Editing a minibinder against a Sphaerobacter glyoxalase-family protein

The target was a glyoxalase/bleomycin resistance protein/dioxygenase from Sphaerobacter, possibly a single domain of the full protein. The site combined one face of a helix, a nearby acidic loop and parts of adjacent strands.

Target sequence: MITGVGSIPVPVTDLDRALRFYRDTLGFVVREDRRMPDGMRRVAVAPAGAGPDVTLTLAPAANDLPPITGVALLTNDIHRTYVTLRERGVEFDDEPCMQDWGDWEAEFRDPDGNRFRLVQRSRRPH

Starting minibinder, 66 residues: EVEEREAEVDGYRVRFEAYRRDRRGRLPPRRARIVRLPRDPAGRLVVAVVEQLDEDEFRITLYRLN

A model of the two together, with the target as the first chain:
Amino acid sequence: MITGVGSIPVPVTDLDRALRFYRDTLGFVVREDRRMPDGMRRVAVAPAGAGPDVTLTLAPAANDLPPITGVALLTNDIHRTYVTLRERGVEFDDEPCMQDWGDWEAEFRDPDGNRFRLVQRSRRPH
Amino acid sequence: EVEEREAEVDGYRVRFEAYRRDRRGRLPPRRARIVRLPRDPAGRLVVAVVEQLDEDEFRITLYRLN
Repeated sequence: MITGVGSIPVPVTDLDRALRFYRDTLGFVVREDRRMPDGMRRVAVAPAGAGPDVTLTLAPAANDLPPITGVALLTNDIHRTYVTLRERGVEFDDEPCMQDWGDWEAEFRDPDGNRFRLVQRSRRPH
Repeated sequence: EVEEREAEVDGYRVRFEAYRRDRRGRLPPRRARIVRLPRDPAGRLVVAVVEQLDEDEFRITLYRLN
């Protein structure tokens, strides 16, 4: 049986620039940064305090791979997070907006155009 | 379809845009508007997050960041 999502590849054109974005701007931790036997560098990042099973793998872009979209990144305080990230220069499409199902969402981009949904889930289980 | 409103919060004047209901009585989805305010005496960035809950009902929260 499938037990989880292991990693999500994030195509990037400049691995060090991308690492600075995820580590320094978003505050993610580096879970892995090593040279593989084939000569490729493997970099994996995750939110601080996230469980061990899911990482973003910064993948040097193969030709013509499109930026990713649709990945949800969770927060407990979207308004503080939005203001903080905007002050750090993160490009958002718009301010956080409440969805019909009660979550707050905002969308931002990394330097390579990969898009992420910043999501604050409803505080009550329903 | 918007009109400007003003509120005083913690000594700050907060000006923001508010939506009126359309011809069908609807408001747009709730959206958090950011209003930059003067830095406080400690030099912290101060922002107001304005959330419109209803045509005449707002939630305004101040954040001091550094």

All structures here were computed, as was every verdict on whether an edit helped, hurt or left binding alone; nothing was measured.

In the starting model, binder residues 30 to 33 ran alongside target residues Asp94 to Met98, while the binder's strands covered the target helix from His79 to Glu87. Below, residues numbered 77 or higher always belong to the target, and lower numbers to the binder. Each trial was made on the best design so far, called the parent sequence, and compared with it.

Trial 1. V47F enlarged a valine on the binder's fourth strand that rested on target Val83. The edit was predicted to be neutral and was not kept. Phe47 still touched Val83 and also reached Glu87, but covering more of the helix brought no clear gain by itself.

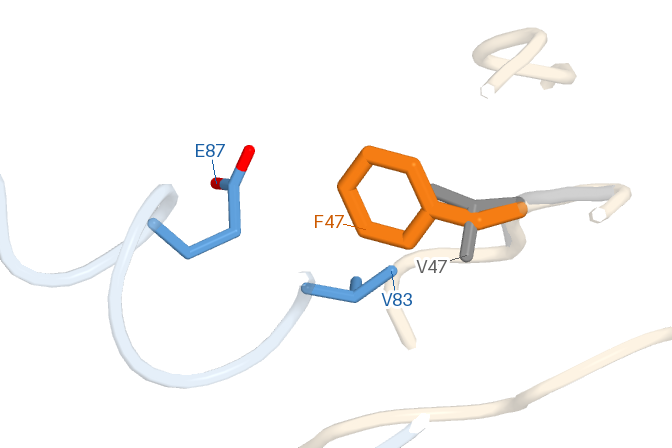
V47F beside target Val83 and Glu87, with the old side chain in gray, the new one in orange and target residues in blue. Each close-up shows one of several predicted models, with close polar atoms joined by dashes; a bond that most other predictions lack is treated as absent in the text.

Trial 2. I34F/L45R/V47F changed three strand residues facing the target helix. Ile34 had touched Tyr82 and Val83, Leu45 had leaned on Glu87, and Val47 on Val83. The combination was predicted to be beneficial and became the parent sequence. Phe34 lay against His79, Tyr82, Val83, Glu95 and Pro96, with a backbone hydrogen bond to Glu95. Arg45 formed a salt bridge with Glu87, and Phe47 covered Val83 and Glu87. The ring at 34 probably filled the space between helix and loop better, and arginine is a more natural partner for a carboxylate than leucine, though no single edit could be credited.

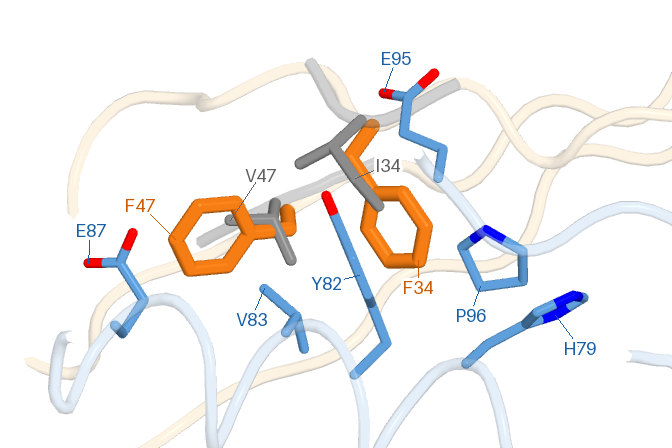
I34F and V47F with target His79, Tyr82, Val83, Glu87, Glu95 and Pro96.

Trial 3. A32G/R36M/R45E replaced loop residue Ala32, which paired its backbone with target Pro96 and touched Trp104, along with the two strand arginines bridging to Glu87. This was predicted to be strongly deleterious, so the parent sequence stood. No reliable binding pose emerged. Removing both positive charges and putting an acid near Glu87 plausibly turned attraction into repulsion, and glycine may have loosened the loop.

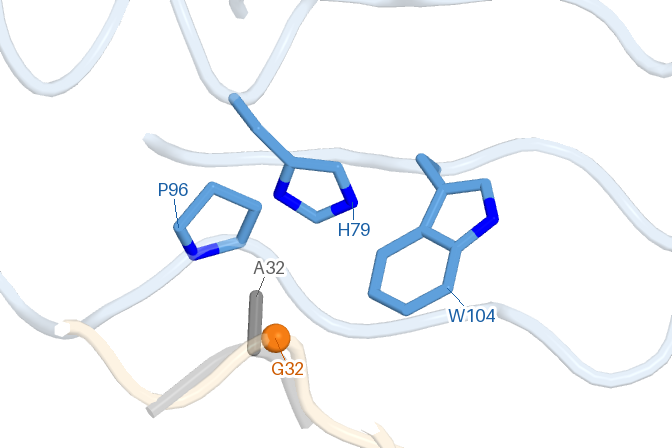
A32G near target His79, Pro96 and Trp104.

Trial 4. In R31E/F34N/V49S, loop residue Arg31 had formed a salt bridge with target Asp94, hydrogen bonded to the Glu95 backbone and touched Cys97. Phe34 had sat between helix and loop, and Val49, on the fourth strand, against His79. The prediction was strongly deleterious and the edits were dropped. The binder could not be placed with confidence. Likely contributors were an acid facing an acidic loop and small polar groups replacing hydrophobic packing.

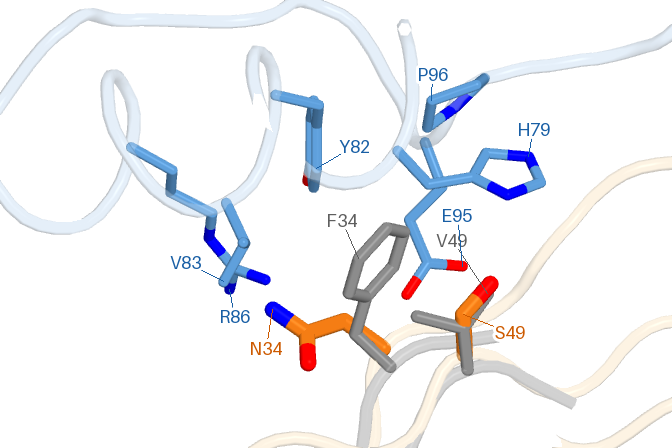
F34N and V49S, overlaid on the parent pose, with target His79, Tyr82, Val83 and Pro96.

Trial 5. R31Y put an aromatic ring in place of the loop arginine that engaged target Asp94, Glu95 and Cys97. It was predicted to be deleterious and was not adopted. The pose was too uncertain to assign new contacts. Tyrosine cannot make the salt bridge to Asp94, which may have mattered in this parent sequence.

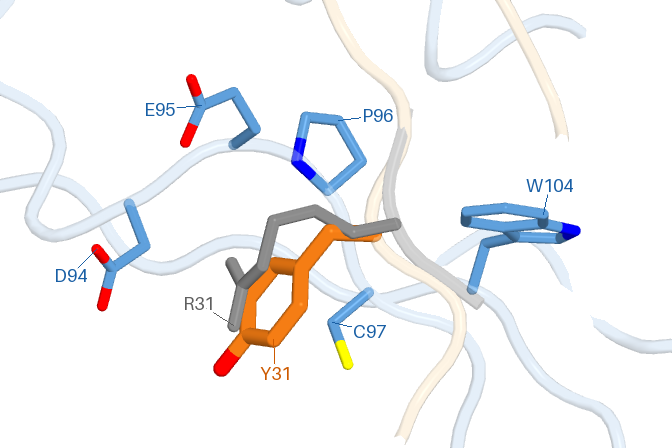
R31Y alongside target Asp94, Glu95, Pro96 and Cys97.

Trial 6. R30I changed the neighboring loop residue, which shared a backbone hydrogen bond with target Met98 and lay against Met98 and Trp104. A deleterious effect was predicted, leaving the parent sequence in place. The modelled complex was again unreliable. Isoleucine can make the same backbone bond, so the cost in this background perhaps came from its shorter reach or missing charge.

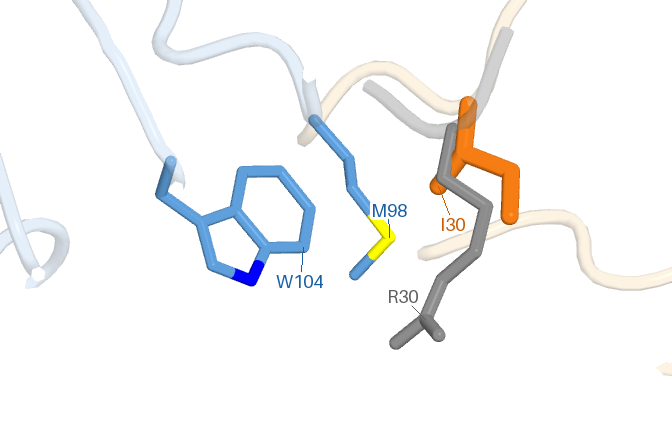
R30I next to target Met98 and Trp104.

Trial 7. R30P/R31V/R36Q/L65E altered both loop arginines along target Asp94 to Met98, the Arg36 bridge to Glu87, and Leu65, which touched Val83 and Glu87 from the fifth strand. Together the edits were predicted to be strongly deleterious and were discarded. There was no dependable pose to inspect. Proline lacks an amide hydrogen and restricts the backbone, so it may have upset the pairing with Met98, while Glu65 would have brought negative charge close to Glu87.

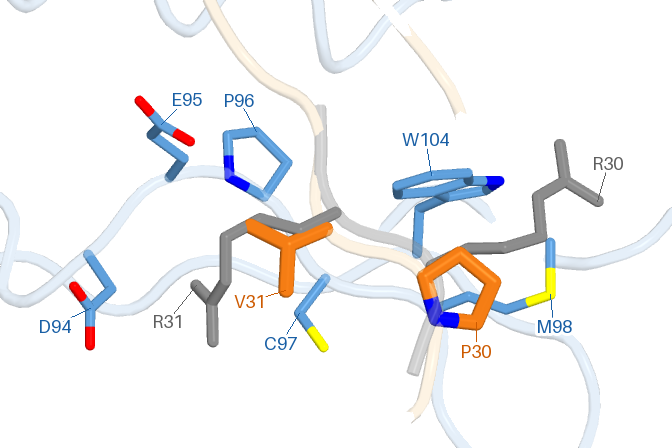
R30P and R31V with target Asp94 through Met98 and Trp104.

Trial 8. V35R replaced a third-strand valine that had no consistent contact with the target. The edit was predicted to be beneficial and was carried forward. Arg35 made no lasting contact either, although binder Arg31 gained packing against Asp94. The contacts did not really explain the result. Extra positive charge near an acidic site was one possibility.

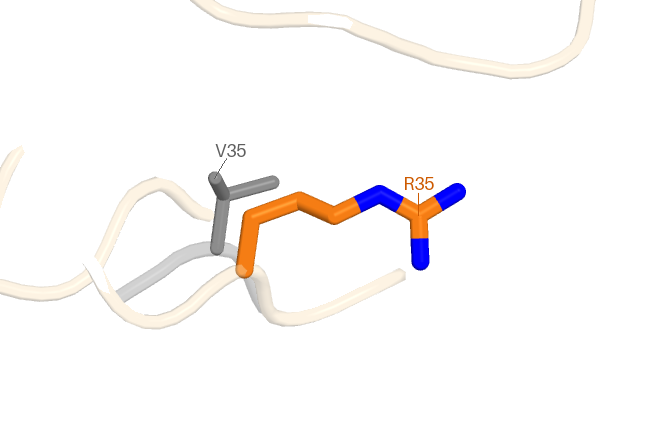
V35R on the binder, with no target residue near enough to be drawn.

Trial 9. F34R swapped in a long, charged side chain for the ring lying among target His79, Tyr82, Val83, Glu95 and Pro96. This edit was predicted to be strongly deleterious, and Phe34 stayed. The variant had no convincing docked arrangement. As a single edit, it pointed directly at position 34, where a largely nonpolar patch probably could not repay the cost of stripping water from a guanidinium group.

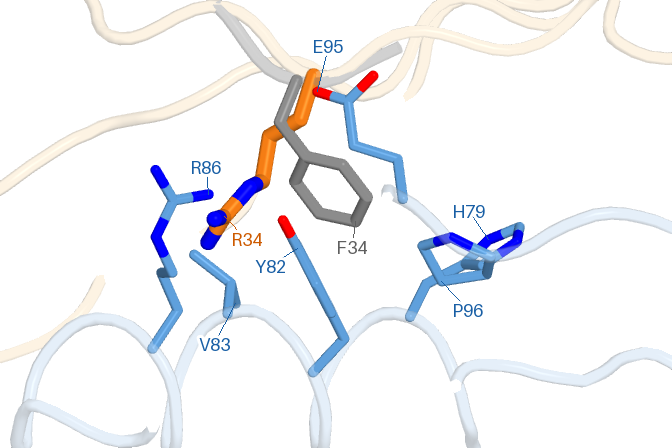
F34R, overlaid on the parent pose, among target His79, Tyr82, Val83, Arg86 and Pro96.

Trial 10. R31W/A32P/F47K involved Arg31 at target Asp94 to Cys97, Ala32 against His79, Pro96 and Trp104, and Phe47 over Val83 and Glu87. Predicted to be strongly deleterious, the set was rejected. Its binding geometry remained unresolved. Proline at 32 could have broken the backbone hydrogen bond to Pro96, and lysine would likely have covered Val83 less well than a ring.

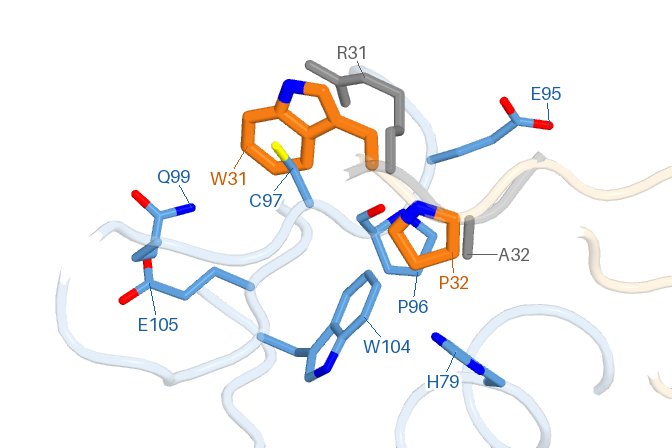
R31W and A32P, superimposed on the parent pose, near target His79, Glu95, Pro96, Cys97 and Trp104.

Trial 11. F34I/R45P/F47V/V49I returned both helix-facing phenylalanines to their starting residues, and also changed Arg45, paired with target Glu87, and Val49, resting on His79. The outcome was predicted to be strongly deleterious, and nothing was kept. Ile34 retained the backbone bond to Glu95 but packed only against Tyr82, Val47 reached only Val83, and Pro45 made no stable contact. Binder Ala32 also lost Trp104. Ile49 touched His79 and Val83, and binder Glu51 gained a hydrogen bond to His79, but these apparently could not offset the lost packing and salt bridge. Proline may also have distorted the strand.

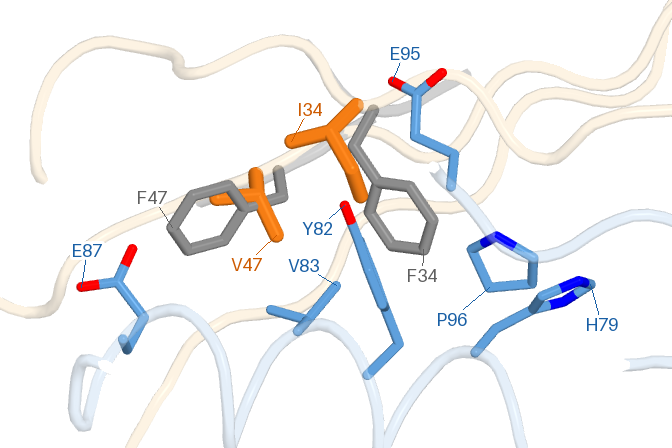
F34I and F47V facing target His79, Tyr82, Val83, Glu87 and Pro96.

Trial 12. P29V/R31L/F47W/Y63S spanned the interface. Loop residue Pro29 had grazed target Cys97 and Met98, Arg31 had bridged to Asp94, Phe47 had covered Val83 and Glu87, and Tyr63 on the fifth strand had lain against His79 and Arg80. These edits were predicted to be strongly deleterious and went no further. With no trustworthy pose, the cause was unclear, though losing the Tyr63 ring and the loop's proline were both candidates.

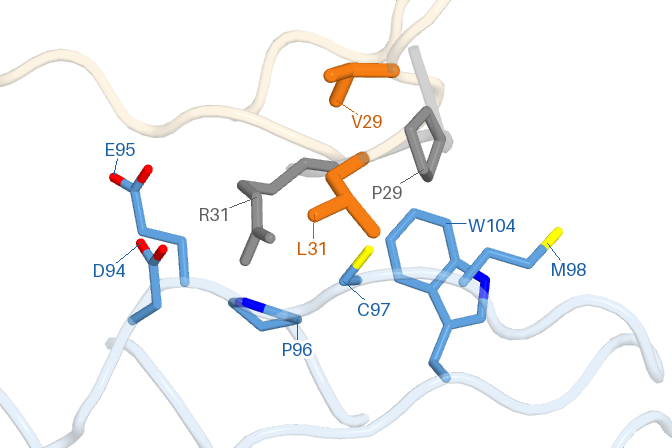
P29V and R31L, placed on the parent pose, beside target Asp94 through Met98 and Trp104.

Trial 13. R30I/R31Y/R36Q/V49A replaced Arg30 at target Met98 and Trp104, Arg31 at Asp94 to Cys97, Arg36 at Glu87, and Val49 at His79. The set was predicted to be beneficial and became the new parent sequence. Ile30 kept the backbone bond to Met98 and the contact with Trp104, and Tyr31 lay against Asp94 and Cys97. Gln36 and Ala49 had no persistent target contacts, and Phe34 stopped packing on Glu95. The contacts did not account for the gain, especially as R30I and R31Y had each been predicted to be deleterious alone. The two may have suited each other, or depended on Gln36, Ala49 or the Arg35 acquired since.

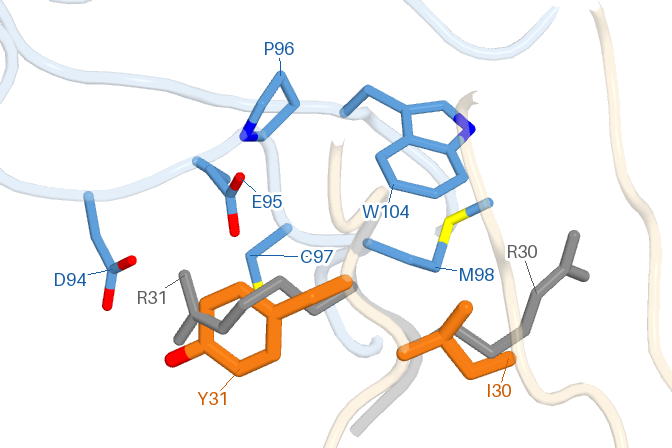
R30I and R31Y along target Asp94, Cys97, Met98 and Trp104.

Trial 14. A32T/F34Y/E51D made three chemically modest changes. Ala32 had touched target His79 and Trp104 while bonding to the Pro96 backbone, Phe34 had contacted His79, Tyr82, Val83 and Pro96, and Glu51 on the fourth strand had lain against His79 and Trp104. The predicted effect was strongly deleterious, so the parent sequence was retained. No pose was well supported. Threonine's branch may have crowded position 32, the tyrosine hydroxyl may have lacked room or a partner, and aspartate may have been too short.

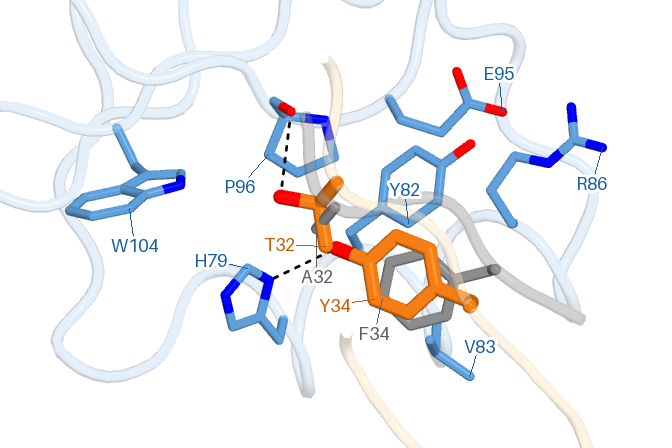
A32T and F34Y with target His79, Tyr82, Val83, Pro96 and Trp104.

Trial 15. F47L exchanged the ring over target Val83 and Glu87 for a smaller aliphatic group. Leucine was predicted to be strongly deleterious and was not kept. The binder's placement became uncertain. Since valine and phenylalanine had been about equal in trial 1, the ring's value seemingly depended on its surroundings, perhaps growing once nearby Val49 had shrunk to alanine.

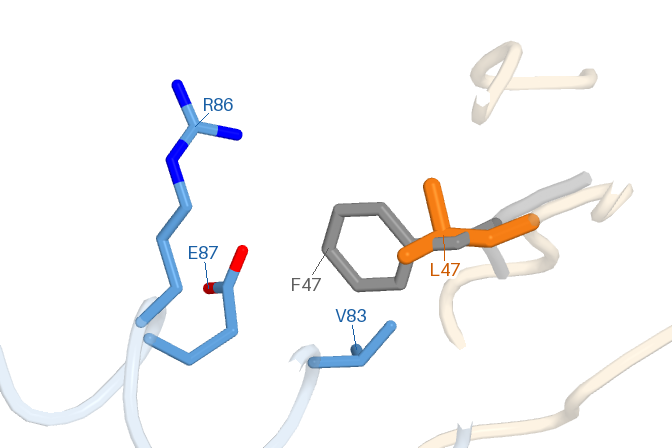
F47L opposite target Val83, Arg86 and Glu87.

Trial 16. A32S/R33Y/V50I changed Ala32 beside target His79, Pro96 and Trp104, third-strand Arg33, which formed salt bridges with Asp94 and Glu95, and Val50, which had no regular target contact. The trio was predicted to be strongly deleterious and was set aside. New contacts could not be read reliably. With Arg31 already gone, R33Y removed the remaining salt-bridge partner of the acidic loop, a plausible cause, although a hydroxyl at 32 could also have contributed.

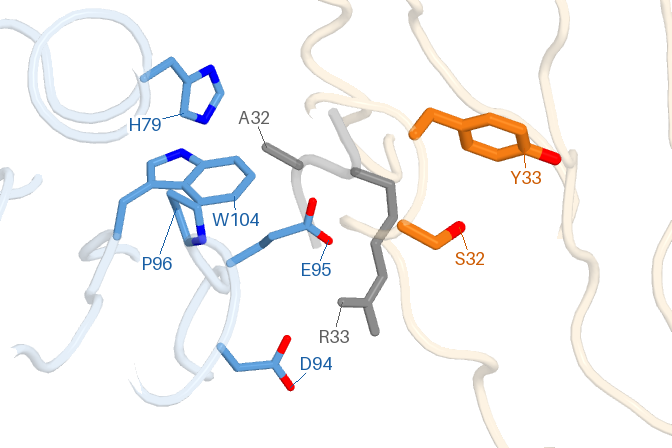
A32S and R33Y, overlaid on the parent pose, near target His79, Asp94, Glu95 and Trp104.

Trial 17. P29L replaced the loop proline that only brushed target Cys97. The change was predicted to be strongly deleterious, and Pro29 remained. Leu29 packed against Cys97, binder Ile30 traded its Trp104 contact for packing on Met98, and Phe34 regained Glu95. Added contacts thus did not mean better predicted binding. Proline probably mattered by holding the loop in shape.

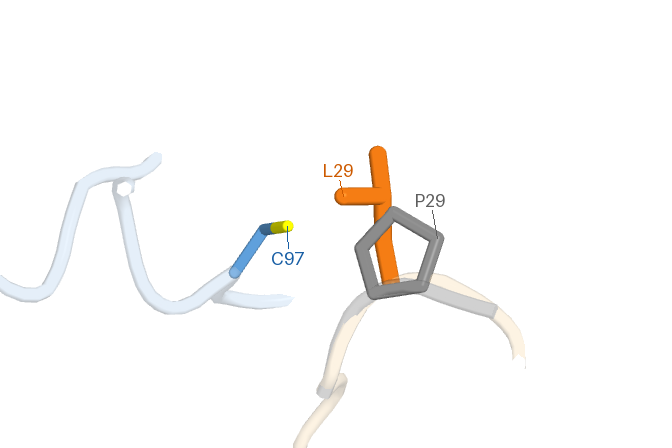
P29L beside target Cys97.

Trial 18. A32Q/R33K/Y63H altered Ala32 next to target His79 and Trp104, Arg33 at Asp94 and Glu95, and Tyr63, which hydrogen bonded to His79 and lay against it and Arg80. The edits were predicted to be strongly deleterious and were not taken up. The complex could not be modelled confidently. Glutamine may have been too bulky at 32, lysine less able to span neighboring carboxylates, and histidine too short to replace tyrosine's hydrogen bond.

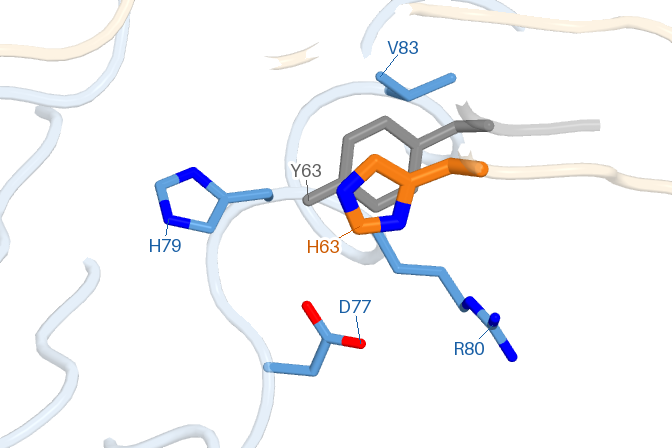
Y63H with target Asp77, His79, Arg80 and Val83.

The best design overall came from trial 13 and included the edits kept in trials 2 and 8. It differed from the start by R30I/R31Y/I34F/V35R/R36Q/L45R/V47F/V49A, a combination predicted to be strongly beneficial, and its interface was modelled with confidence.

Final sequence: EVEEREAEVDGYRVRFEAYRRDRRGRLPPIYARFRQLPRDPAGRRVFAAVEQLDEDEFRITLYRLN

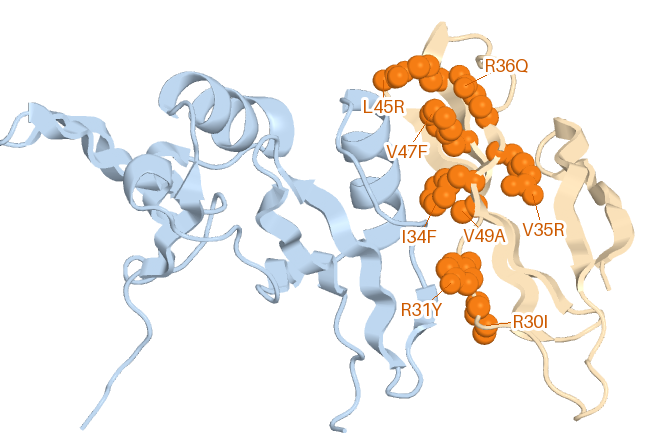
The final complex, with the target in pale blue, the binder in pale orange and side chains that differ from the start as orange spheres.

For this target, the predictions favored aromatic cover over the helix: binder Phe34 among target His79, Tyr82, Val83 and Pro96, and Phe47 over Val83 and Glu87. Single edits supported both. Binder Tyr63, Leu65 and Glu51 completed that face, though they were changed only in combinations. Along target residues 94 to 98, the favored design paired its backbone through positions 30 and 32, with proline at 29 and a small alanine at 32. It met the target's acids with Arg33 at Asp94 and Glu95 and Arg45 at Glu87, while Arg35 helped without steady contact.

The predictions disfavored arginine at 34 and, in the final background, leucine at 29 or 47. Sets that replaced Ala32, introduced proline at contact positions or put acids opposite Asp94 or Glu87 also fared poorly. The salt bridges from 31 and 36 were dispensable in one combination, and Ile30 and Tyr31 were favored only within it, so those loop residues are best judged together with the rest of the sequence.